# Designing a minibinder for a Cryomorphaceae lipoyl-binding domain protein

Let's begin with an arginine. It sits in a loop of our target, a lipoyl-binding domain-containing protein from unclassified Cryomorphaceae, just ahead of a short helix rich in leucine. Farther along the chain lies the open edge of a beta strand.

Here is the target: MRTHHVGFQQFSFPHGLEGWTIQHIEGREFRIQRGTVTKTAFLVSYEPAAKRSAWWIDGDVHEVRSLRPIDALLDELGMAATTAKGLDVLVAPMPGLVLRVDATEGSEVEQGQTLLVLEAMKMENNLKSPAAGQVAEVYVQAGQAVEKGAPLLRFV

And here is our starting minibinder, 73 residues long: SKIEEALTKFVKKTFKLYLVYAVKLDDEYFLVFEDEKGNYYLVRYSPAENYLKIYKLTKEIAERILKVLKEMQ

The predicted pose of the binder on its target:
């Protein structure tokens, strides 16, 4: 699988597009080619954290995952980053001060539920659960300063 | 790297695991750990996700993962 850079973004074609080349024309317009076949592709959306993109080609929208060999193996094993498998540890997205911890050890939480509030630059930042789950352990308390990447809590 | 060292320290302290291998691929970190009983664990971290994912592995699966990670480096 080959990795391609598109402006400020990097794309890899998934398995099954071998032999195709991609050229950035401008903005969201791209050209893909295999032999004498040339098609215009338009980047509709890009979700770098999920390693996904959507492309408009010939009137249809196609979802593409950028699969490195490790991504393909983890998908095969049921360990994709987007699965519920595995133990998740929520980390701080930025430096700040923990204002309060709404999550309680042992409690069940829903997707989008606020788990704690972090103050950065005098603004409250609600850190929300990305999925339904149960809180196993909380590593921080109100009044604690944290840096980016600091563990905050883990799920069961 | 600084992030890799911090992740290793957290995992070692919190879960009493020993680092076997670590690599950064693109913007994602993959760390493989072993406990005292010979169990293996994969830790994944992407700064864009704000999450550590930790998976318990059989020895066979850990070896497959290590092989792929080393080949990608």
């Amino acid at each position: 699988m080959r990795t391609h850079h598109v402006g400020f973004q990097q794309f890899s074609f998934p398995h099954g597009l071998e032999g195709w080349t991609i050229q950035h024309i401008e903005g969201r317009e791209f050209r893909i080619q295999r032999g004498t076949v040339t098609k215009t592709a338009f980047l509709v959306s890009y979700e770098p954290a999920a390693k996904r993109s959507a492309w408009w080609i010939d009137g249809d929208v196609h979802e593409v995952r950028s699969l490195r060999p490790i991504d393909a193996l983890l998908d095969e094993l049921g360990m994709a980053a987007t699965t519920a498998k595995g133990l998740d540890v929520l980390v701080a997205p930025m430096p700040g001060l923990v204002l309060r911890v709404d999550a309680t050890e042992g409690s069940e939480v829903e997707q989008g539920q606020t788990l704690l509030v972090l103050e950065a630059m005098k603004m409250e930042n609600n850190l929300k659960s990305p999925a339904a789950g149960q809180v196993a352990e909380v590593y921080v308390q109100a009044g604690q300063a944290v840096e980016k990447g600091a563990p905050l809590l883990r799920f069961v | 790297s600084k992030i890799e060292e911090a992740l290793t320290k957290f995992v070692k302290k919190t879960f009493k695991l020993y680092l076997v291998y670590a690599v950064k691929l693109d913007d994602e970190y993959f760390l493989v750990f072993e406990d005292e009983k010979g169990n293996y664990y994969l830790v994944r971290y992407s700064p864009a996700e704000n999450y550590l994912k930790i998976y318990k592995l059989t020895k066979e699966i850990a070896e497959r993962i290590l092989k792929v990670l080393k080949e990608m480096q």

That arginine is the target's Arg68, and at the start it forms salt bridges with the binder's Asp26 and Glu28. The binder's sheet and second helix cover the target helix, including Ile70, Leu74 and Leu77. Its fourth strand pairs with the target strand from Leu87 to Val91, and its first helix reaches the target's Tyr139 and Pro151.

Every structure and binding effect we discuss is predicted by computer, and none is measured in a laboratory. A script chooses the mutations, and each design is built on the best design so far and compared with it.

## Y51I and Y55F

We first make Y51I and Y55F in the binder's fourth strand, and computed binding goes up. Isoleucine keeps the old tyrosine's contacts with the target's Asp88, Leu90 and Pro130, though it no longer reaches Phe155. Phenylalanine, lacking a hydroxyl, gives up hydrogen bonds to the target backbone but still lies against the target's Met79. Nonpolar packing may suit this stretch, although we can't divide the credit. Both mutations carry forward.

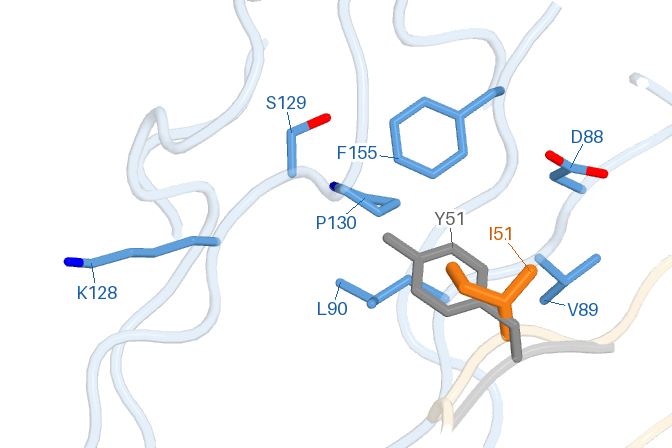
Y51I, with the old side chain in gray, the new one in orange, and target residues including Asp88, Leu90, Pro130 and Phe155 in blue. These views use one predicted model apiece and draw its polar contacts as dashes; the text goes by what most predictions agree on, which may be fewer bonds.

## K2P, A48E and K53R

With K2P, A48E and K53R, computed binding goes down. In the fourth strand, arginine preserves the salt bridge to the target's Asp88, but loses lysine's packing there and its hydrogen bond to the backbone of target Ala84. Proline removes a glancing contact between the first helix and target Glu147, while loop position 48 has no lasting contact either way. Any of the three could contribute, and we keep none.

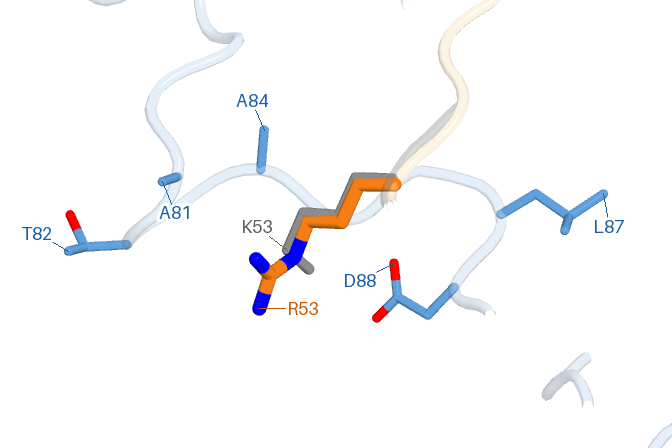
K53R beside the target's Ala84 and Asp88.

## I51K, I61F and M72W

Next come I51K, I61F and M72W, and computed binding goes down sharply. Lysine at binder position 51 abandons the target's Asp88, Leu90 and Pro130, a largely nonpolar patch that probably has little use for a charged tip. In the second helix, the binder's Phe61 reaches more of the target helix, but Trp72 retains only target Pro69, losing Arg68 and Ile70. We set this design aside.

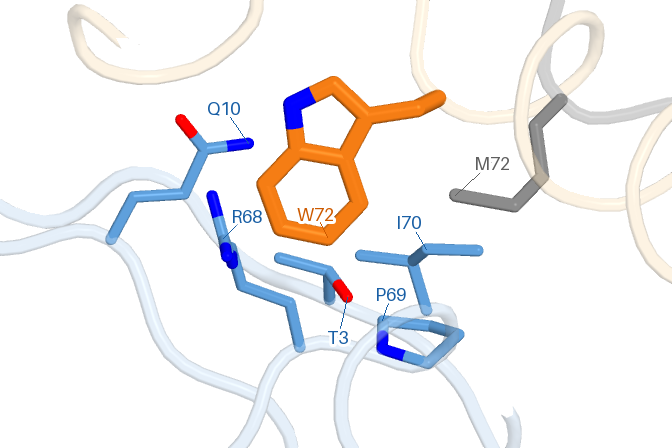
M72W with the target's Arg68, Pro69 and Ile70.

## E49K and K53G

When we pair E49K with K53G, computed binding goes down a long way. The complex can't be placed reliably, so we have only the old contacts to reason from. The binder's Glu49, in a loop, merely grazes the target, whereas its Lys53 forms a salt bridge with target Asp88. Glycine removes that charge and generally makes a poor strand residue, so it is the likelier culprit. Neither mutation stays.

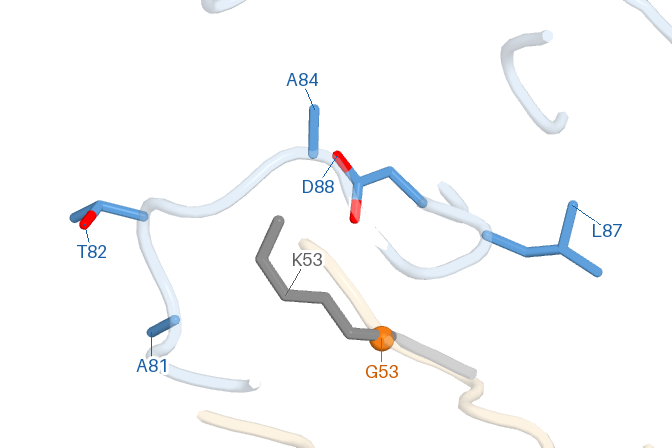
The site of K53G, with the target's Ala84, Leu87 and Asp88.

## A6I, T14H and L52M

Now we try A6I, T14H and L52M, and computed binding goes up. On the binder's first helix, Ile6 reaches target Glu147 where alanine has no stable contact, and nearby Ile3 settles against target Lys148. Histidine takes over threonine's contact with target Tyr139. In the fourth strand, methionine keeps both the backbone pairing and the packing with target Val89. The added helix contacts could explain the gain, but all three mutations arrive together, and all three carry forward.

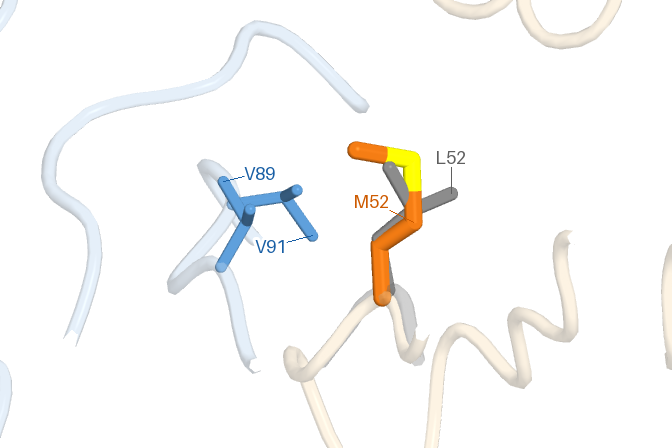
L52M next to the target's Val89 and Val91.

## D26E, R44H and K53E

Under D26E, R44H and K53E, computed binding goes down steeply. Follow the charges. The binder's Glu26 still pairs with target Arg68. Histidine in the third strand, however, loses arginine's salt bridge to target Asp71 and its hydrogen bond to the backbone of target Met79. And the binder's Glu53 puts a negative charge beside target Asp88, probably turning attraction into repulsion. We discard the set.

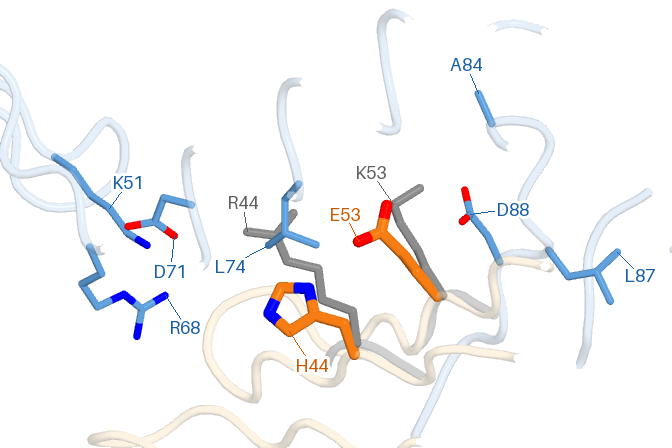
R44H and K53E among the target's Arg68, Asp71, Leu74 and Asp88.

## R44K, N50G and K53R

With R44K, N50G and K53R, computed binding stays about level. The binder's Arg53 maintains the salt bridge to target Asp88, and Gly50, in a loop, keeps the backbone hydrogen bond to target Val91. Its Lys44 loses the salt bridge to target Asp71 and only brushes Leu74. That bridge therefore seems dispensable here, unless the other mutations compensate. The best design so far is unchanged.

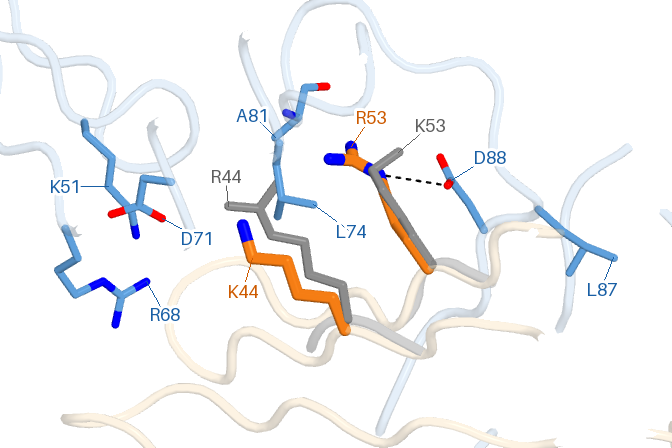
K53R and R44K with the target's Asp71, Leu74, Ala81 and Asp88.

## F10Y, F30I and M72E

The next design carries F10Y, F30I and M72E, and its computed binding goes down. Tyrosine in the first helix stays on target Pro151 but trades Val89 and Tyr139 for Ala150. Isoleucine in the second strand touches target Ile70 without reaching Leu74, and glutamate in the second helix lets go of target Arg68 and Ile70. Thinner cover over the target's hydrophobic helix is a plausible cause. We leave these behind.

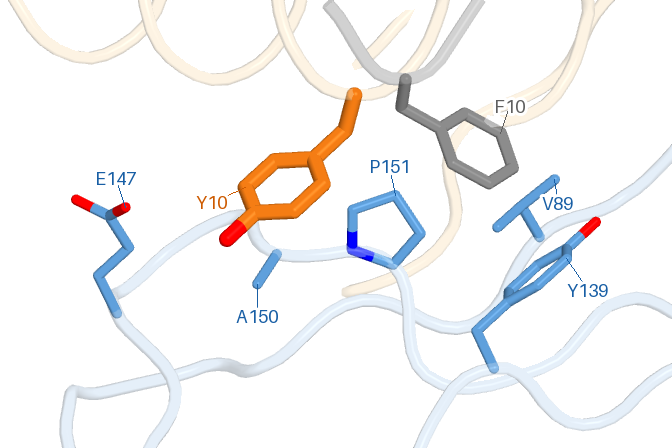
F10Y near the target's Val89, Tyr139, Ala150 and Pro151.

## Y45N, I54S and L57I

Take Y45N, I54S and L57I together, and computed binding goes down heavily. Before mutation, the binder's Tyr45 rests on target Val91, and its Ile54 both packs against target Leu87 and pairs with its backbone. The small polar replacements scarcely reach those partners, while the binder's Ile57 still meets target Met79. The strand pairing appears to need hydrophobic side chains around it. We keep the previous residues.

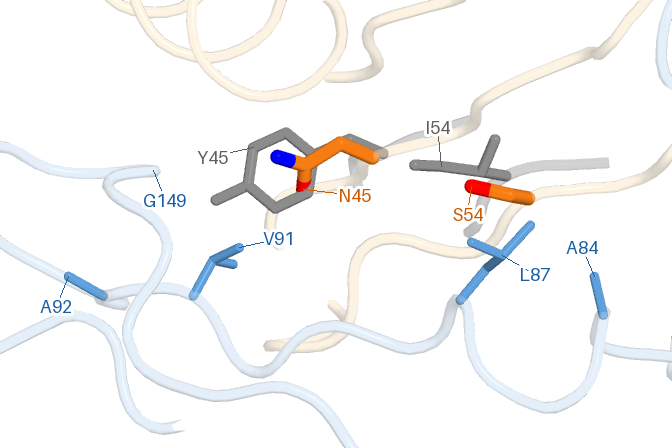
I54S and Y45N across from the target's Leu87 and Val91.

## L7F, D26E and M52N

For L7F, D26E and M52N, computed binding goes down by a wide margin. The binder's Asn52 keeps the backbone hydrogen bond to target Val89 but loses the packing that leucine and methionine both supply. Phe7 finds no stable partner, and its helix loses contacts with target Lys148, Tyr139 and Leu87. The binder's Glu26 adds a salt bridge to target Arg2, apparently too little to offset the lost packing. Nothing carries forward.

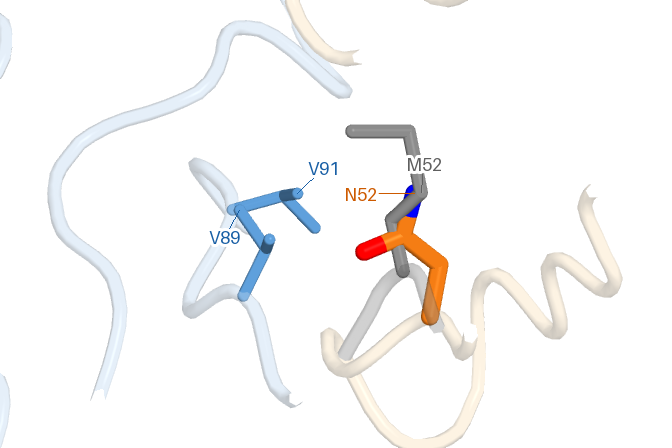
M52N alongside the target's Val89 and Val91.

## L57V and L69H

Here we make L57V and L69H, and computed binding goes down. The shorter valine in the fourth strand shifts from target Met79 to Leu77. In the second helix, histidine loses leucine's contact with target Ile70. Elsewhere, the binder's Leu42 and Arg44 also shed contacts, which suggests a looser fit around the target helix. Both leucines stay.

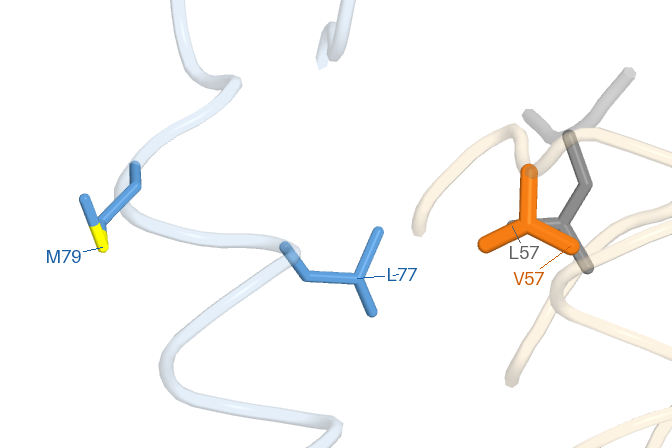
L57V with the target's Leu77 and Met79.

## K2P and F30V

After K2P and F30V, computed binding goes down. The binder's Phe30 spans target Ile70 and Leu74, and valine seems too short to hold either. Proline, meanwhile, removes the salt bridge between the binder's Lys2 and target Glu147. Either loss could account for the result, and we drop both mutations.

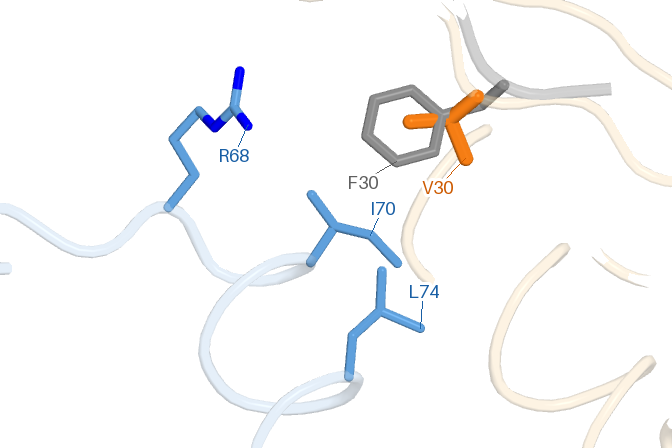
F30V facing the target's Arg68, Ile70 and Leu74.

## F15Y, I61Y and I65W

We turn to F15Y, I61Y and I65W, where computed binding goes down. The new aromatics on the binder's second helix actually broaden its contacts: Tyr61 hydrogen-bonds to the target backbone, and Trp65 meets target Ile70, Leu73 and Leu74. But the binder's Tyr15 only skims target Leu87, and its Leu25 loses a backbone hydrogen bond to target Arg68. The extra bulk may disturb the surrounding fit. We pass over this design.

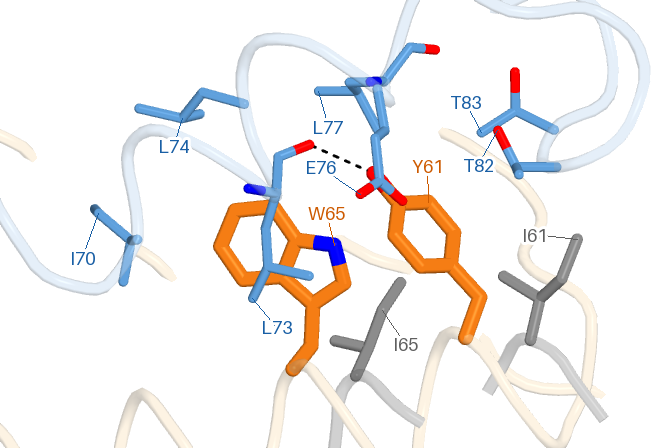
I61Y and I65W against the target's Ile70, Leu73, Leu74 and Leu77.

## V11M and L17A

With V11M in the first helix and L17A in the first strand, computed binding goes up. Neither position holds a contact with the target, before or after. Elsewhere, the binder gains packing against target Pro151, Gly149 and Ala81, and gives some up at Lys148, Val89 and Pro93. These contacts don't explain the gain, though a small rearrangement within the binder might. Both mutations carry forward.

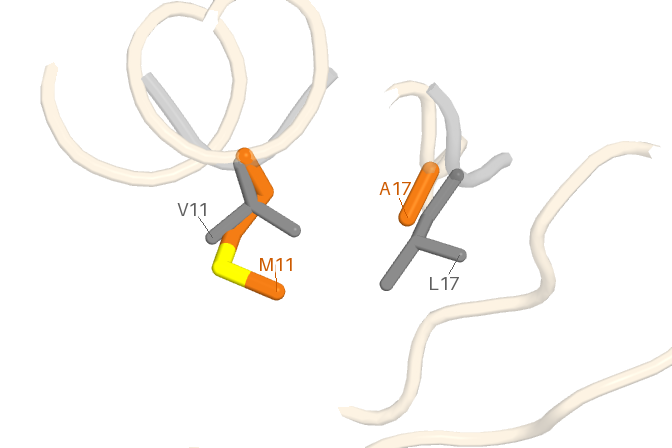
V11M and L17A, with no target residue near enough to be drawn.

## F10K, Y45R and K53R

Introduce F10K, Y45R and K53R, and computed binding goes down sharply. The binder's Lys10 keeps target Pro151 but loses Tyr139, and its Arg45 barely reaches target Val91 and Gly149, where the tyrosine ring rests. Since the salt bridge from position 53 to target Asp88 survives, suspicion falls mainly on exchanging aromatic rings for charges over nonpolar surface. We keep none of them.

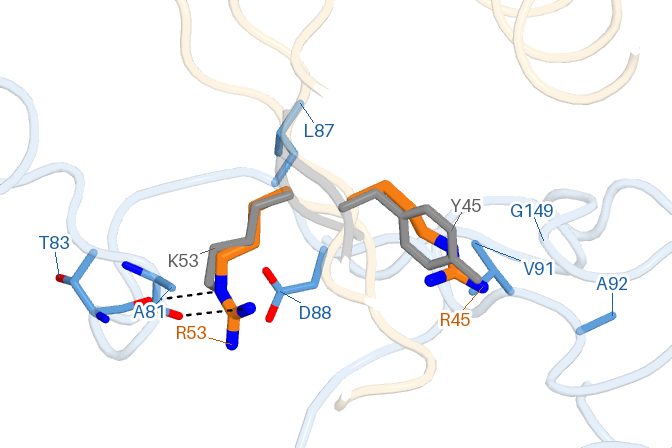
K53R and Y45R with the target's Asp88, Val91 and Gly149.

## I51Y and F55Y

I51Y and F55Y restore the starting tyrosines, and computed binding goes down. The binder's Tyr51 regains target Phe155, and both tyrosines hydrogen-bond to the target backbone, while some packing elsewhere on target Leu74 and Ala81 disappears. The contacts offer no clear reason, but the result agrees with our first comparison, now in a different background. Isoleucine and phenylalanine stay.

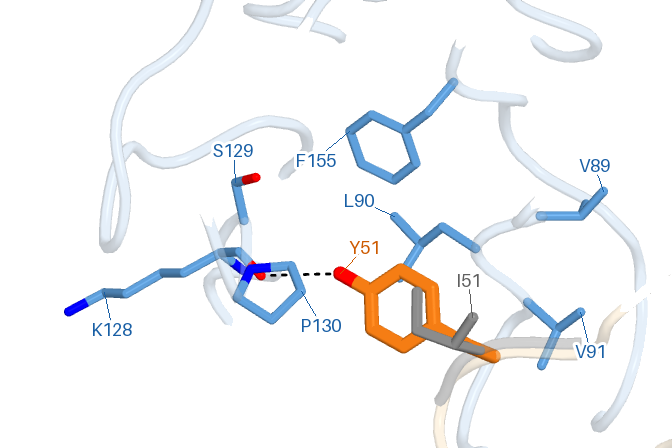
I51Y among the target's Leu90, Lys128, Pro130 and Phe155.

## I3E, V68T and L69K

With I3E, V68T and L69K, computed binding goes down greatly. Binder position 3 only grazes target Lys148 either way. In the second helix, threonine loses target Leu73 and lysine loses target Ile70. The whole binder shifts, and its Leu25 and Asp26 both release target Arg68. A hydrophobic face on this helix probably helps hold those polar contacts in place. We discard the design.

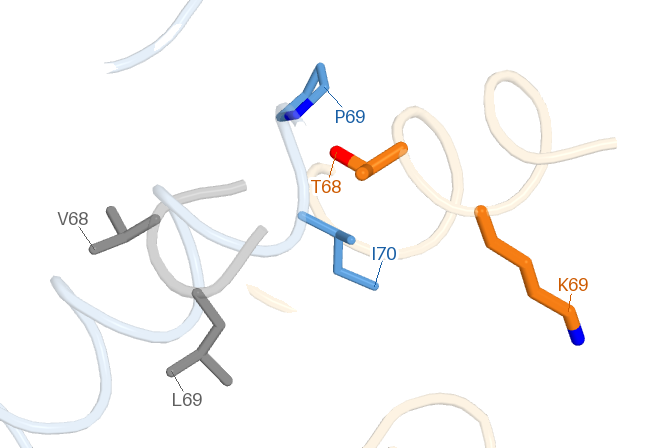
V68T and L69K near the target's Pro69 and Ile70, with the old binder laid onto the new pose.

## D26N, F30V and M72V

Now consider D26N, F30V and M72V, for which computed binding goes down. Neutral asparagine can't continue aspartate's salt bridge with target Arg68. Neither valine keeps a stable contact, whereas the binder's Phe30 and Met72 both lie against target Arg68 and Ile70. All three changes withdraw from the same patch, so we can't single one out, and none is retained.

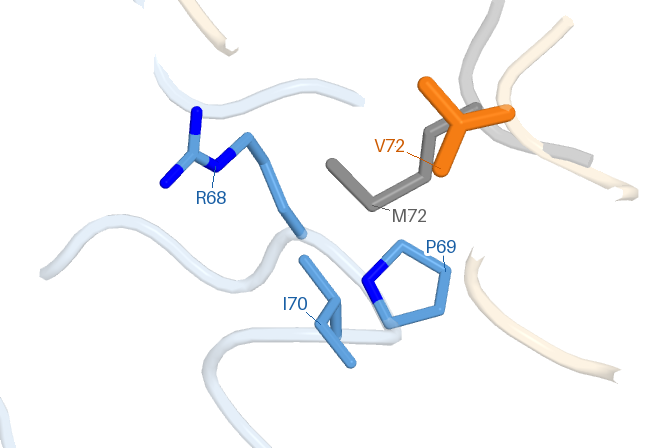
M72V beside the target's Arg68, Pro69 and Ile70.

## R44S and M72Q

When we combine R44S and M72Q, computed binding goes down. Serine loses everything the binder's Arg44 touches, including target Asp71, Leu74 and Met79. Glutamine keeps target Pro69 and Ile70 and adds a hydrogen bond to the latter's backbone, but leaves Arg68. Recall that lysine at binder position 44 also gives up most of those contacts with no net cost, so side-chain length, charge or the loss of methionine may matter here. We keep neither mutation.

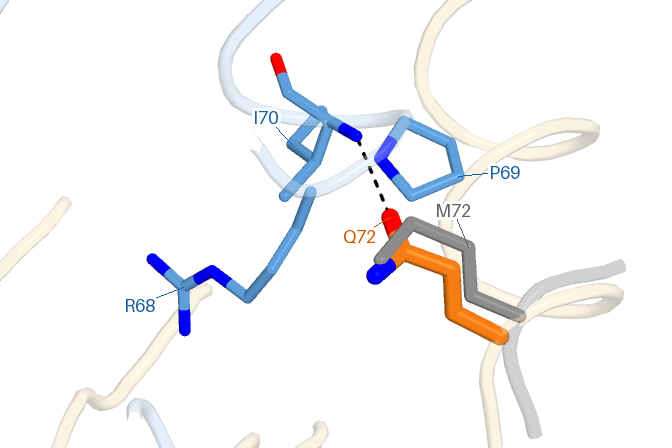
M72Q with the target's Arg68, Pro69 and Ile70.

## Y51I, Y55F, A6I, T14H, L52M, V11M and L17A together

The best design overall emerges when V11M and L17A join the five mutations kept earlier. Its computed binding is far above that of the starting design, and its interface is predicted with confidence.

Here is its sequence: SKIEEILTKFMKKHFKAYLVYAVKLDDEYFLVFEDEKGNYYLVRYSPAENIMKIFKLTKEIAERILKVLKEMQ

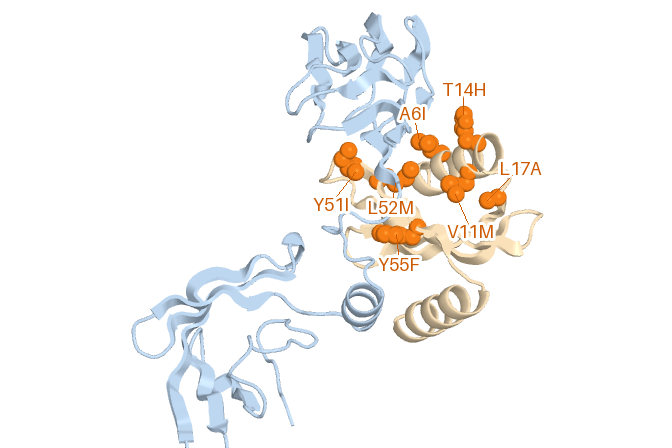
The whole final complex, with the target in pale blue, the binder in pale orange, and side chains that differ from the start as orange spheres.

So what does this target want? Because the mutations come in groups, our reading of any single position is an inference. Along the target's strand edge, the predictions favor backbone pairing through binder positions 50, 52 and 54, supported by hydrophobic side chains: methionine or leucine at 52, isoleucine at 54 and an aromatic ring at 45. They prefer the binder's Ile51 and Phe55 to a pair of tyrosines, and a positive charge at 53, most reliably lysine, opposite target Asp88.

Around the target helix, they favor a nonpolar surface made of the binder's Phe30, Leu57, Ile61, Ile65, Val68, Leu69 and Met72, with a long, positive side chain nearby at 44. Over target Tyr139 and Pro151, they favor keeping the binder's Phe10. And for target Arg68, where we began, they favor an acidic partner at binder position 26.

The predictions argue against glycine or an acid at binder position 53, small polar residues at 45, 52 and 54, a smaller side chain at 30, and charges on the nonpolar patches. They also discourage bulky aromatics along the second helix, even where those add contacts.